Shaping an antibody against a GNAT-family acyltransferase

A glutamate juts from the start of a helix on the target, a predicted GNAT-family N-acyltransferase from Chitinophagaceae, and meets both chains of an antibody Fv. All structures here are computed, and each effect on binding is a judgment from a modelled interface, not a measurement.

Target: MAIQIIDYGSEAYMQMLQLRHQILRKPLGLELSKRDTVEDESDILIGCFESDKIMGCCMLKKMDAGSMRLRQMAVHSGLQGKGVGRALVGFAETIALDFGYGHMILHARNSAVGFYQKLGYQVFGEPFTEVSLPHRLMEKRLERLL

Starting design: VH: QVQLQESGPGLVKPSETLSLTCTVSGFSVSGNFWHWVRQAPGKGLEWLGVIVNPQLTFYNTPFTSRLTISVDTSKNQFSLKLSSVTAADTAVYYCARSEGQTLKHWGQGTLVTVSS VL: EIVLTQSPDFQSVTPKEKVTITCRASQSVKKKLHWYQQKPDQSPKLLIKHASTLISGIPSRFSGSGSGTDFTLTINSLEAEDAATYYCQQSNRVPFTFGQGTKLEIK

A model of the two together, with the target as the first chain:
């Protein structure tokens, strides 16, 4: 099992798109658009792999004022609850620090708030709706351990 | 056992649409990445495009205005349409399935000649 | 677009000799470079994935090396059945591209 940066437009990126569709869009009757794929090019794309097959993914979007936004977290349905999500978040936080970002923000579906709270994230701001589902803003101050 | 088989007309007139179908056995067409690759006589391999799901395709730059790749899940097939063909489109056309990050499974190829 | 340039275009070789084919990418493809063999009137056959990983069932006389922009396919003791055209292919960024091919013939 290896966690790595995915190069935009690679075959690994196609696997990431398929996983994001299956986990995040298909259950809602939605699709990933061409605009979504163009916007991905400026993001840091992260995947967890076993034997060249994607198991989970997420993305980092650079924001203003030293913040990064974690987005598009998806874990293969048969692998949820096995620590893939925690490993992806840990890797993403390391990458953010390596890029000089000390603050992580994310939009959590209500069902995922507890997962991120266990990883040190705190809810802030007002509840909102995204893709027809209730969400919360969550954040974490990142610090490198020596 | 995975098998891919190209089918379609071997002769297409200039300015018309080249249309090919790849029939898939051994794998579901759903949940896989399906490619078209062609090879002009005496020339090298040219990647045409891939379909990731019914709404997401990636095409090689010269073909973005003329090429359509689609899937038919009920027949376990995927297809290629190339519009406004010329003699330069004469080639052996291969369908292929990627596994990992490589084109591991290939059809036998079908020659399409563009001629009056 | 990532251009892959193979060398040589053509080589006539004696059986049991060592053959080296190179593939140079116009920009880094990391290790996402793969090698295919195509015999006359046949479909391409995958030999090596990810620069150096030999595909199951391919003879051990085939090997690959390289990363970034410079890659090599090696046949350590050429057999008569190795007469074919060889292609490198990158999967690092769409559009995926092939090298122009290297044709090997037996003397």
């Amino acid at each position: 099992m290896a966690i790595q940066i995915i190069d935009y437009g690679s075959e690994a990126y196609m696997q990431m798109l398929q996983l994001r569709h299956q986990i995040l869009r298909k259950p809602l009757g939605l699709e990933l658009s061409k605009r979504d794929t163009v916007e991905d090019e400026s993001d840091i794309l992260i995947g967890c792999f076993e034997s060249d097959k994607i198991m989970g993914c997420c993305m980092l979007k650079k924001m203003d004022a030293g913040s990064m936004r974690l987005r598009q977290m998806a874990v293969h349905s048969g692998l949820q609850g096995k620590g893939v999500g925690r490993a992806l978040v840990g890797f993403a936080e390391t990458i953010a620090l390596d890029f000089g970002y000390g603050h992580m923000i994310l939009h959590a579906r209500n069902s995922a708030v507890g997962f991120y709270q266990k990883l040190g994230y705190q809810v802030f701001g007002e509840p909102f709706t995204e893709v027809s589902l209730p969400h919360r803003l969550m954040e974490k101050r990142l610090e490198r351990l020596l | 056992q995975v098998q891919l088989q190209e089918s379609g007309p071997g002769l297409v007139k200039p300015s018309e649409t080249l249309s090919l179908t790849c029939t898939v056995s051994g794998f579901s067409v759903s949940g896989n990445f399906w490619h078209w690759v062609r090879q002009a006589p005496g020339k090298g391999l040219e990647w045409l495009g891939v379909i990731v799901n019914p709404q997401l395709t990636f095409y090689n730059t010269p073909f973005t205005s003329r090429l359509t790749i689609s899937v038919d899940t009920s027949k376990n097939q995927f297809s290629l349409k190339l519009s406004s063909v010329t003699a330069a489109d004469t080639a052996v056309y291969y369908c292929a399935r990627s596994e990992g990050q490589t084109l591991k499974h290939w059809g036998q190829g079908t020659l399409v000649t563009v001629s009056s | 677009e990532i251009v892959l340039t193979q060398s040589p275009d053509f080589q006539s070789v004696t059986p049991k000799e060592k053959v080296t084919i190179t593939c140079r990418a116009s920009q880094s493809v990391k290790k996402k470079l793969h090698w295919y063999q195509q015999k006359p009137d046949q479909s391409p056959k995958l030999l090596i994935k990810h620069a150096s990983t030999l595909i199951s069932g391919i003879p051990s006389r085939f090997s690959g090396s390289g990363s970034g922009t410079d890659f090599t396919l090696t046949i350590n003791s050429l057999e008569a059945e190795d007469a074919a055209t060889y292609y490198c292919q990158q999967s690092n960024r769409v559009p995926f591209t092939f090298g122009q091919g290297t044709k090997l013939e037996i003397k």

HC and LC mark the antibody's heavy- and light-chain residues, numbered sequentially along each chain; unmarked residues belong to the target. The glutamate is Glu11, and its helix continues through Met14, Leu17 and Gln18.

Problem: HC Leu56, in CDR-H2, rests against target Leu17, Leu32 and Thr37. What does isoleucine in its place do?

Solution: It is predicted to improve binding and enters the working design. The side chain trades Thr37 for Ser33, and the backbone of HC Thr57 gains a hydrogen bond to Lys34. Branching nearer the backbone may seat this loop better.

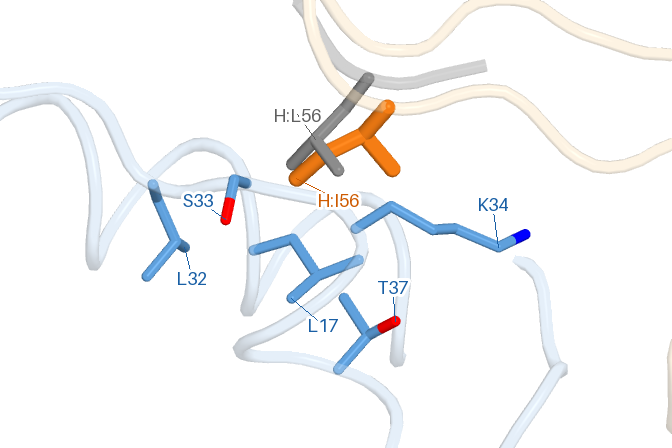
Isoleucine (orange) in place of HC Leu56 (gray), with target Leu17, Leu32, Ser33, Lys34 and Thr37 in blue. Each close-up shows one of several predicted models, with close polar atoms joined by dashes; the text counts only contacts that most of the models share.

Problem: LC Phe96, in CDR-L3, lies against Glu11 and Met14. How does arginine fare in its place?

Solution: This candidate is predicted to impair binding severely, so phenylalanine stays. No reliable bound arrangement emerges. A flexible, charged chain probably cannot substitute for the ring's packing, even beside a glutamate.

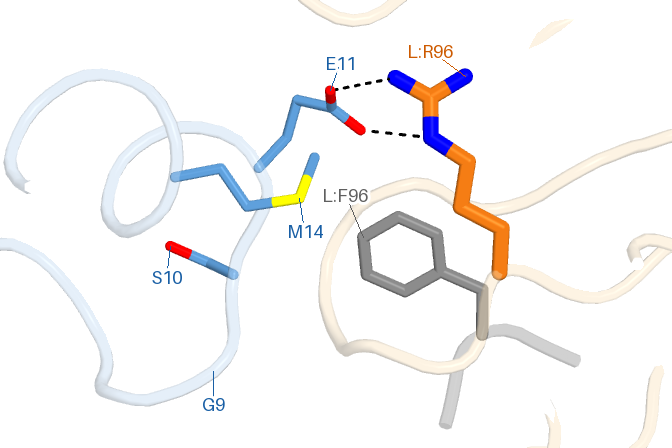
Arginine in place of LC Phe96, with target Glu11 and Met14.

Problem: HC Gln55, in CDR-H2, touches Glu31 and Ser33. What follows from the shorter asparagine in its place?

Solution: Predicted binding hardly moves, and glutamine stays. Asparagine loses Ser33 but hydrogen-bonds to Glu31, perhaps an even exchange.

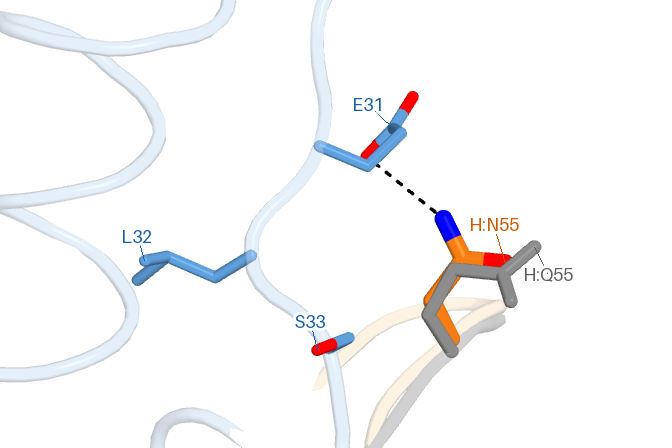
Asparagine in place of HC Gln55, with target Glu31, Leu32 and Ser33.

Problem: HC Gln101, in CDR-H3, leans on Glu11. What happens with arginine in its place?

Solution: The replacement is predicted to impair binding greatly and is dropped. The modelled complex is too uncertain to supply contacts, though a long, charged side chain may be hard to accommodate here.

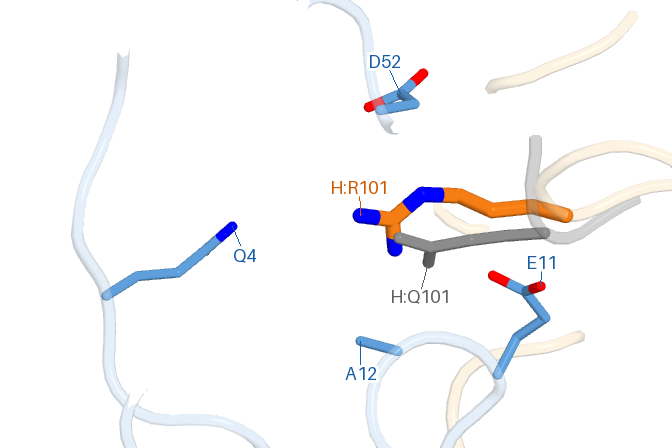
Arginine in place of HC Gln101, with target Glu11, Ala12 and Asp52.

Problem: HC Phe33, in CDR-H1, covers Glu11, Met14, Gln15 and Gln18. What does isoleucine in its place do?

Solution: It is predicted to improve binding greatly and joins the working design. Isoleucine keeps only Met14 and Gln15, and HC Val50 leaves Met14. However, HC Val52 now reaches Leu17 and Gln18, and HC Asn53 reaches His21. Removing the bulky ring probably lets CDR-H2 settle along the helix.

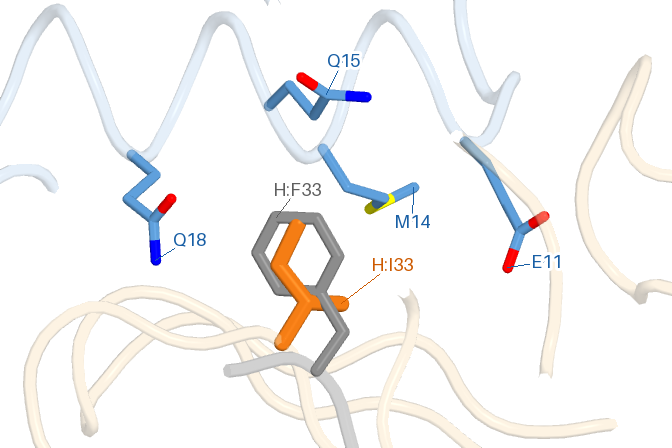
Isoleucine in place of HC Phe33, with target Glu11, Met14, Gln15 and Gln18.

Problem: HC Asn53, in CDR-H2, touches His21 and hydrogen-bonds to the Leu17 backbone. How does leucine fare in its place?

Solution: Binding is predicted to stay about level, so asparagine remains. Leucine meets Gln18, His21 and Leu32 but gives up the hydrogen bond. Nearby, Gln18 switches its hydrogen bond from the backbone of HC Gly31 to that of HC Val52. Gains and losses seem to cancel.

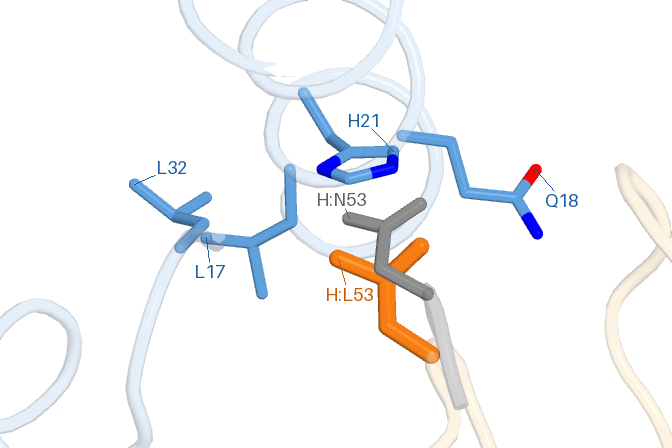
Leucine in place of HC Asn53, with target Leu17, Gln18, His21 and Leu32.

Problem: LC Lys32, in CDR-L1, forms a salt bridge with Asp7. What comes of tyrosine in its place?

Solution: Little changes in predicted binding, and lysine is kept. Tyrosine only grazes Gln4, while HC Gln101 shifts from Ala12 to Asp52. The bridge appears dispensable, perhaps because LC Lys30 also pairs with Asp7.

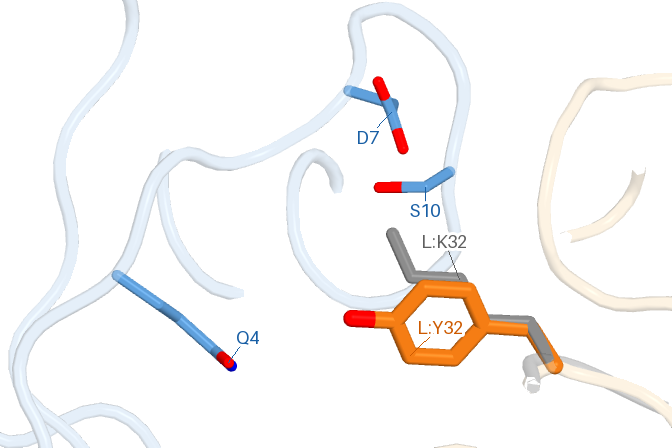
Tyrosine in place of LC Lys32, with target Gln4, Asp7 and Ser10.

Problem: HC Leu103, in CDR-H3, makes no consistent contact with the target. What does isoleucine in its place do?

Solution: This replacement is predicted to improve binding and is carried forward. Isoleucine merely brushes Glu11, HC Gln101 gains contact with Asp52, and LC Phe96 leaves Met14. Direct contacts do not explain the gain, which may come from reshaping the loop.

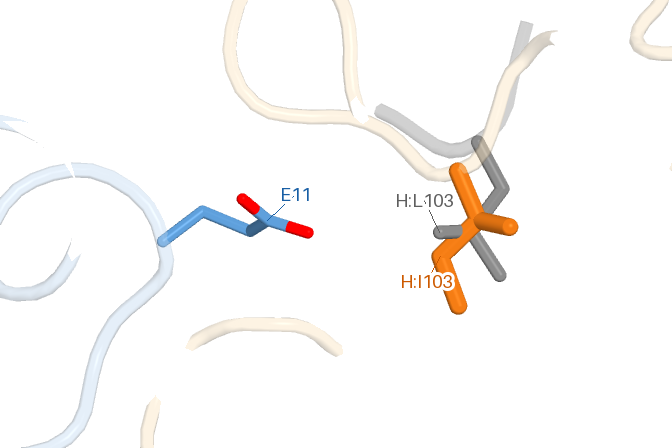
Isoleucine in place of HC Leu103, with target Glu11.

Problem: HC Gln55 now both touches Glu31 and hydrogen-bonds to it. How does asparagine in its place fare in this setting?

Solution: Predicted binding is again essentially unchanged, and glutamine stays. Asparagine preserves the hydrogen bond, suggesting that either amide serves.

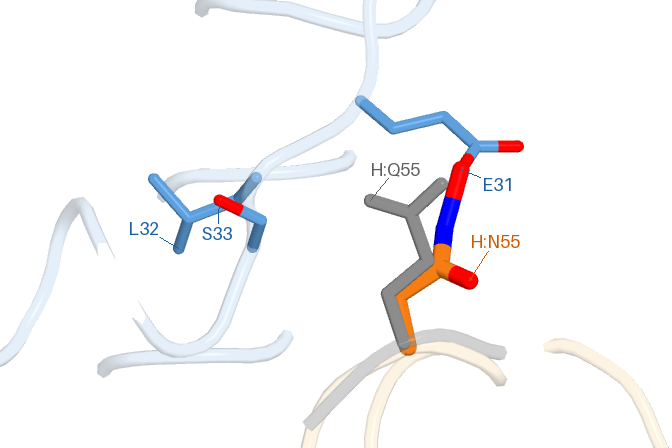
Asparagine in place of HC Gln55, with target Glu31, Leu32 and Ser33.

Problem: LC Phe96 now sits against Ser10 and Glu11. What happens with tryptophan in its place?

Solution: The larger ring is predicted to impair binding sharply and is set aside. It touches Glu11 and Met14 and hydrogen-bonds to the Gly9 backbone. Glu11 gains a bond to the HC Gln101 backbone but loses those to HC His35 and HC Ser98, while HC Phe58 leaves Met14. The extra bulk probably disturbs the glutamate's polar surroundings.

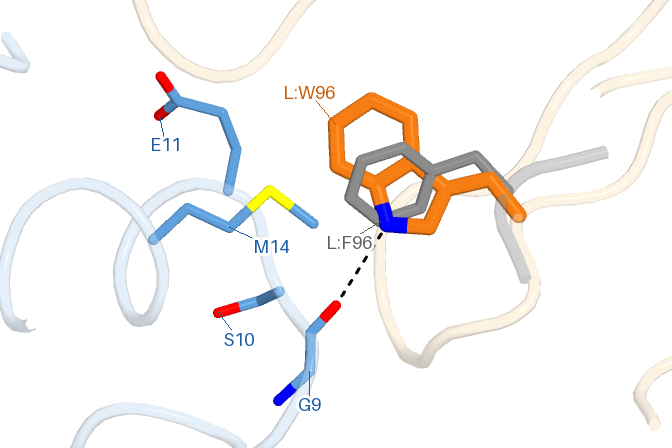
Tryptophan in place of LC Phe96, with target Gly9, Ser10, Glu11 and Met14.

Problem: LC Arg93, in CDR-L3, makes a salt bridge with Glu41. What follows from glutamine in its place?

Solution: The candidate is predicted to bind about as well, and arginine remains. Glutamine skims Tyr8, Gly9 and Ser10; HC Asn53 gains a hydrogen bond to the Leu17 backbone, and HC Phe58 leaves Lys34. The charge pair apparently contributes little overall.

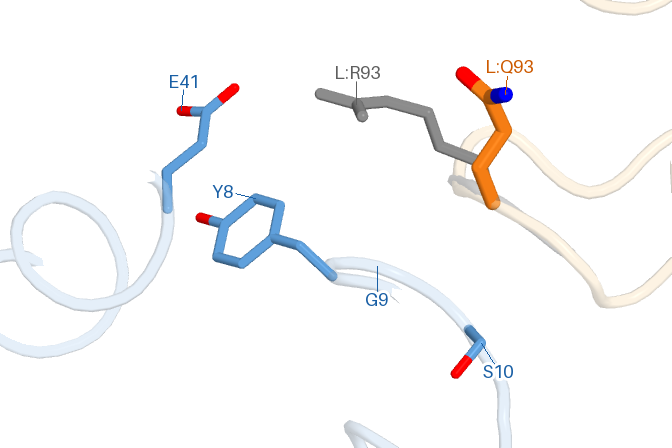
Glutamine in place of LC Arg93, with target Tyr8, Gly9, Ser10 and Glu41.

Problem: HC Gln101 now contacts Glu11, Ala12 and Asp52, hydrogen-bonding to the aspartate's backbone. What does leucine in its place do?

Solution: Predicted binding holds steady, so glutamine stays. Leucine loses the hydrogen bond but retains those neighbours and adds Gln15. Given the arginine result, a moderate size or a lack of charge may matter more than polarity.

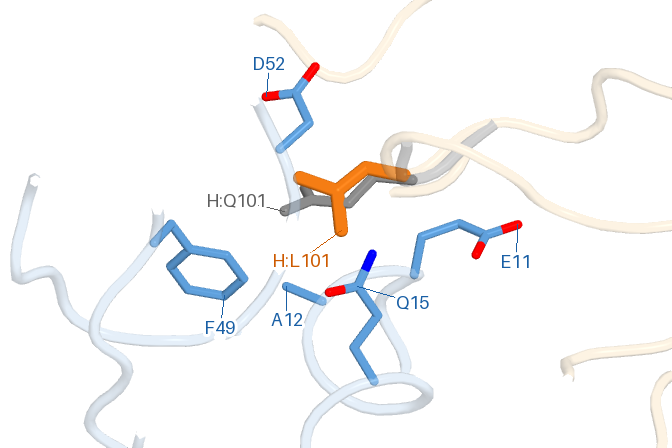
Leucine in place of HC Gln101, with target Glu11, Ala12, Gln15 and Asp52.

Problem: LC Lys32 still pairs with Asp7. With HC Ile103 present, how does tyrosine fare in place of the lysine?

Solution: Once more no real change in binding is predicted, and lysine remains. Tyrosine makes only glancing contact with Gln4 and Asp7, again suggesting that this bridge is optional.

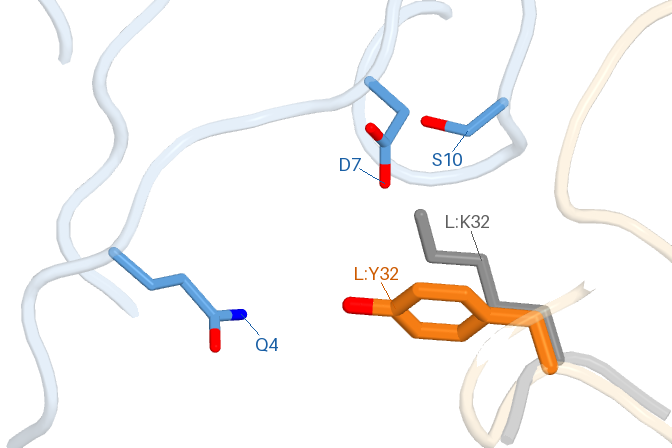
Tyrosine in place of LC Lys32, with target Gln4, Asp7 and Ser10.

Problem: HC Gly100, in CDR-H3, scarcely reaches Asp52. What comes of asparagine in its place?

Solution: Modelled binding is much the same, so glycine is retained. Asparagine meets Lys53, and HC Gln101 hydrogen-bonds to Gln15, while HC Ile56 loses Lys34. The new polar contacts may only repay the cost of displacing water.

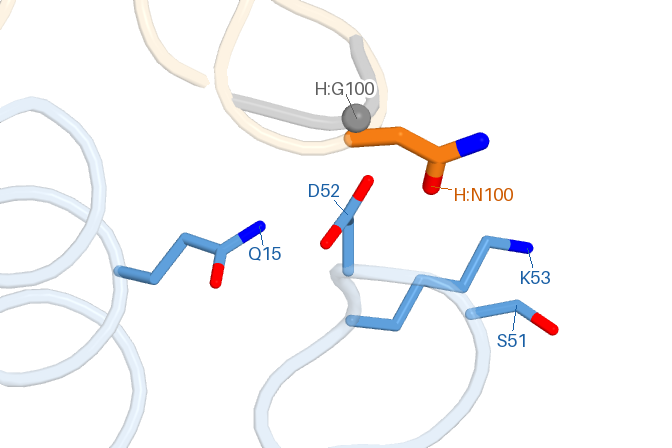
Asparagine in place of HC Gly100, with target Gln15, Asp52 and Lys53.

Problem: HC Ser98, in CDR-H3, hydrogen-bonds to Glu11. What happens with threonine in its place?

Solution: The predicted effect on binding is negligible, and serine stays. Threonine keeps the bond and also presses against Glu11, while the HC Gly100 backbone bonds to Gln15. The shared hydroxyl is probably what counts.

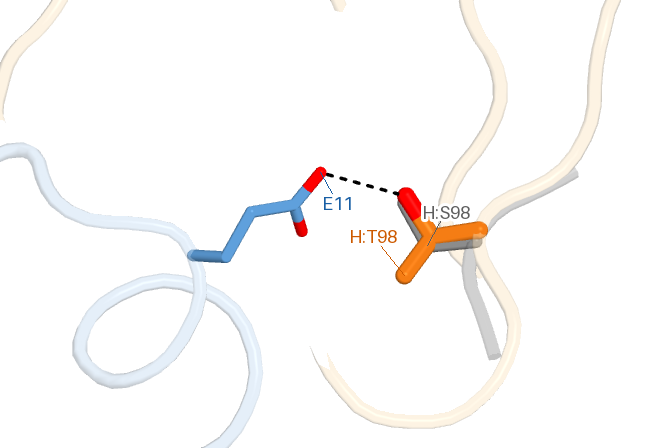
Threonine in place of HC Ser98, with target Glu11.

Problem: LC Phe96 still contacts Ser10 and Glu11. What does tyrosine in its place do?

Solution: Binding is predicted to be similar, and phenylalanine is kept. Tyrosine stays against Glu11 and hydrogen-bonds to the backbone of Gly9, Ser10 and Glu11 without evident benefit. Together with arginine and tryptophan, it suggests a space fitted to a single aromatic ring.

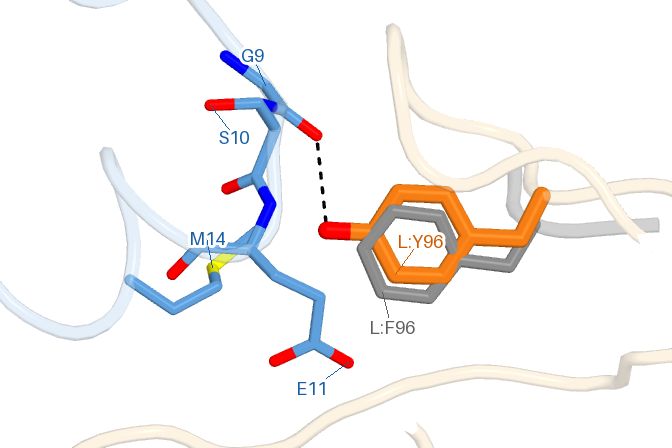
Tyrosine in place of LC Phe96, with target Gly9, Ser10, Glu11 and Met14.

The best design overall has isoleucine in place of HC Phe33, HC Leu56 and HC Leu103, and is predicted to bind far better than the start.

Final design: VH: QVQLQESGPGLVKPSETLSLTCTVSGFSVSGNIWHWVRQAPGKGLEWLGVIVNPQITFYNTPFTSRLTISVDTSKNQFSLKLSSVTAADTAVYYCARSEGQTIKHWGQGTLVTVSS VL: EIVLTQSPDFQSVTPKEKVTITCRASQSVKKKLHWYQQKPDQSPKLLIKHASTLISGIPSRFSGSGSGTDFTLTINSLEAEDAATYYCQQSNRVPFTFGQGTKLEIK

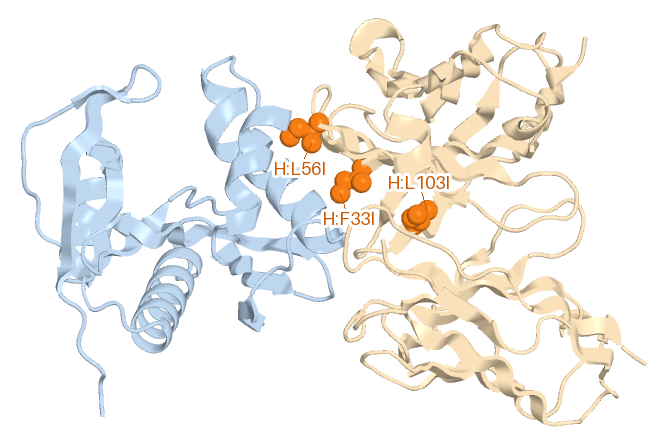
The whole final complex, with the target pale blue, the binder pale orange and the side chains that differ from the start as orange spheres.

The predictions favor compact, branched hydrophobic side chains: HC Ile33 against Met14 and Gln15, HC Ile56 between Leu17 and the stretch from Leu32 to Lys34, and HC Ile103, which probably acts indirectly. HC Val52 and HC Phe58 complete the cover over Met14. Around Glu11, they favor hydrogen bonds from HC His35 and a hydroxyl at HC 98, phenylalanine or tyrosine at LC 96, and a medium-sized neutral residue at HC 101.

The light chain also contributes backbone hydrogen bonds to Gly9 and Glu11 and salt bridges to Asp7, Glu41 and Asp52, although the bridge from either LC Lys32 or LC Arg93 can go at little predicted cost. Extra contacts alone do not ensure a gain. The predictions argue against phenylalanine at HC 33, tryptophan at LC 96, and arginine at LC 96 or HC 101, however inviting the nearby glutamate looks.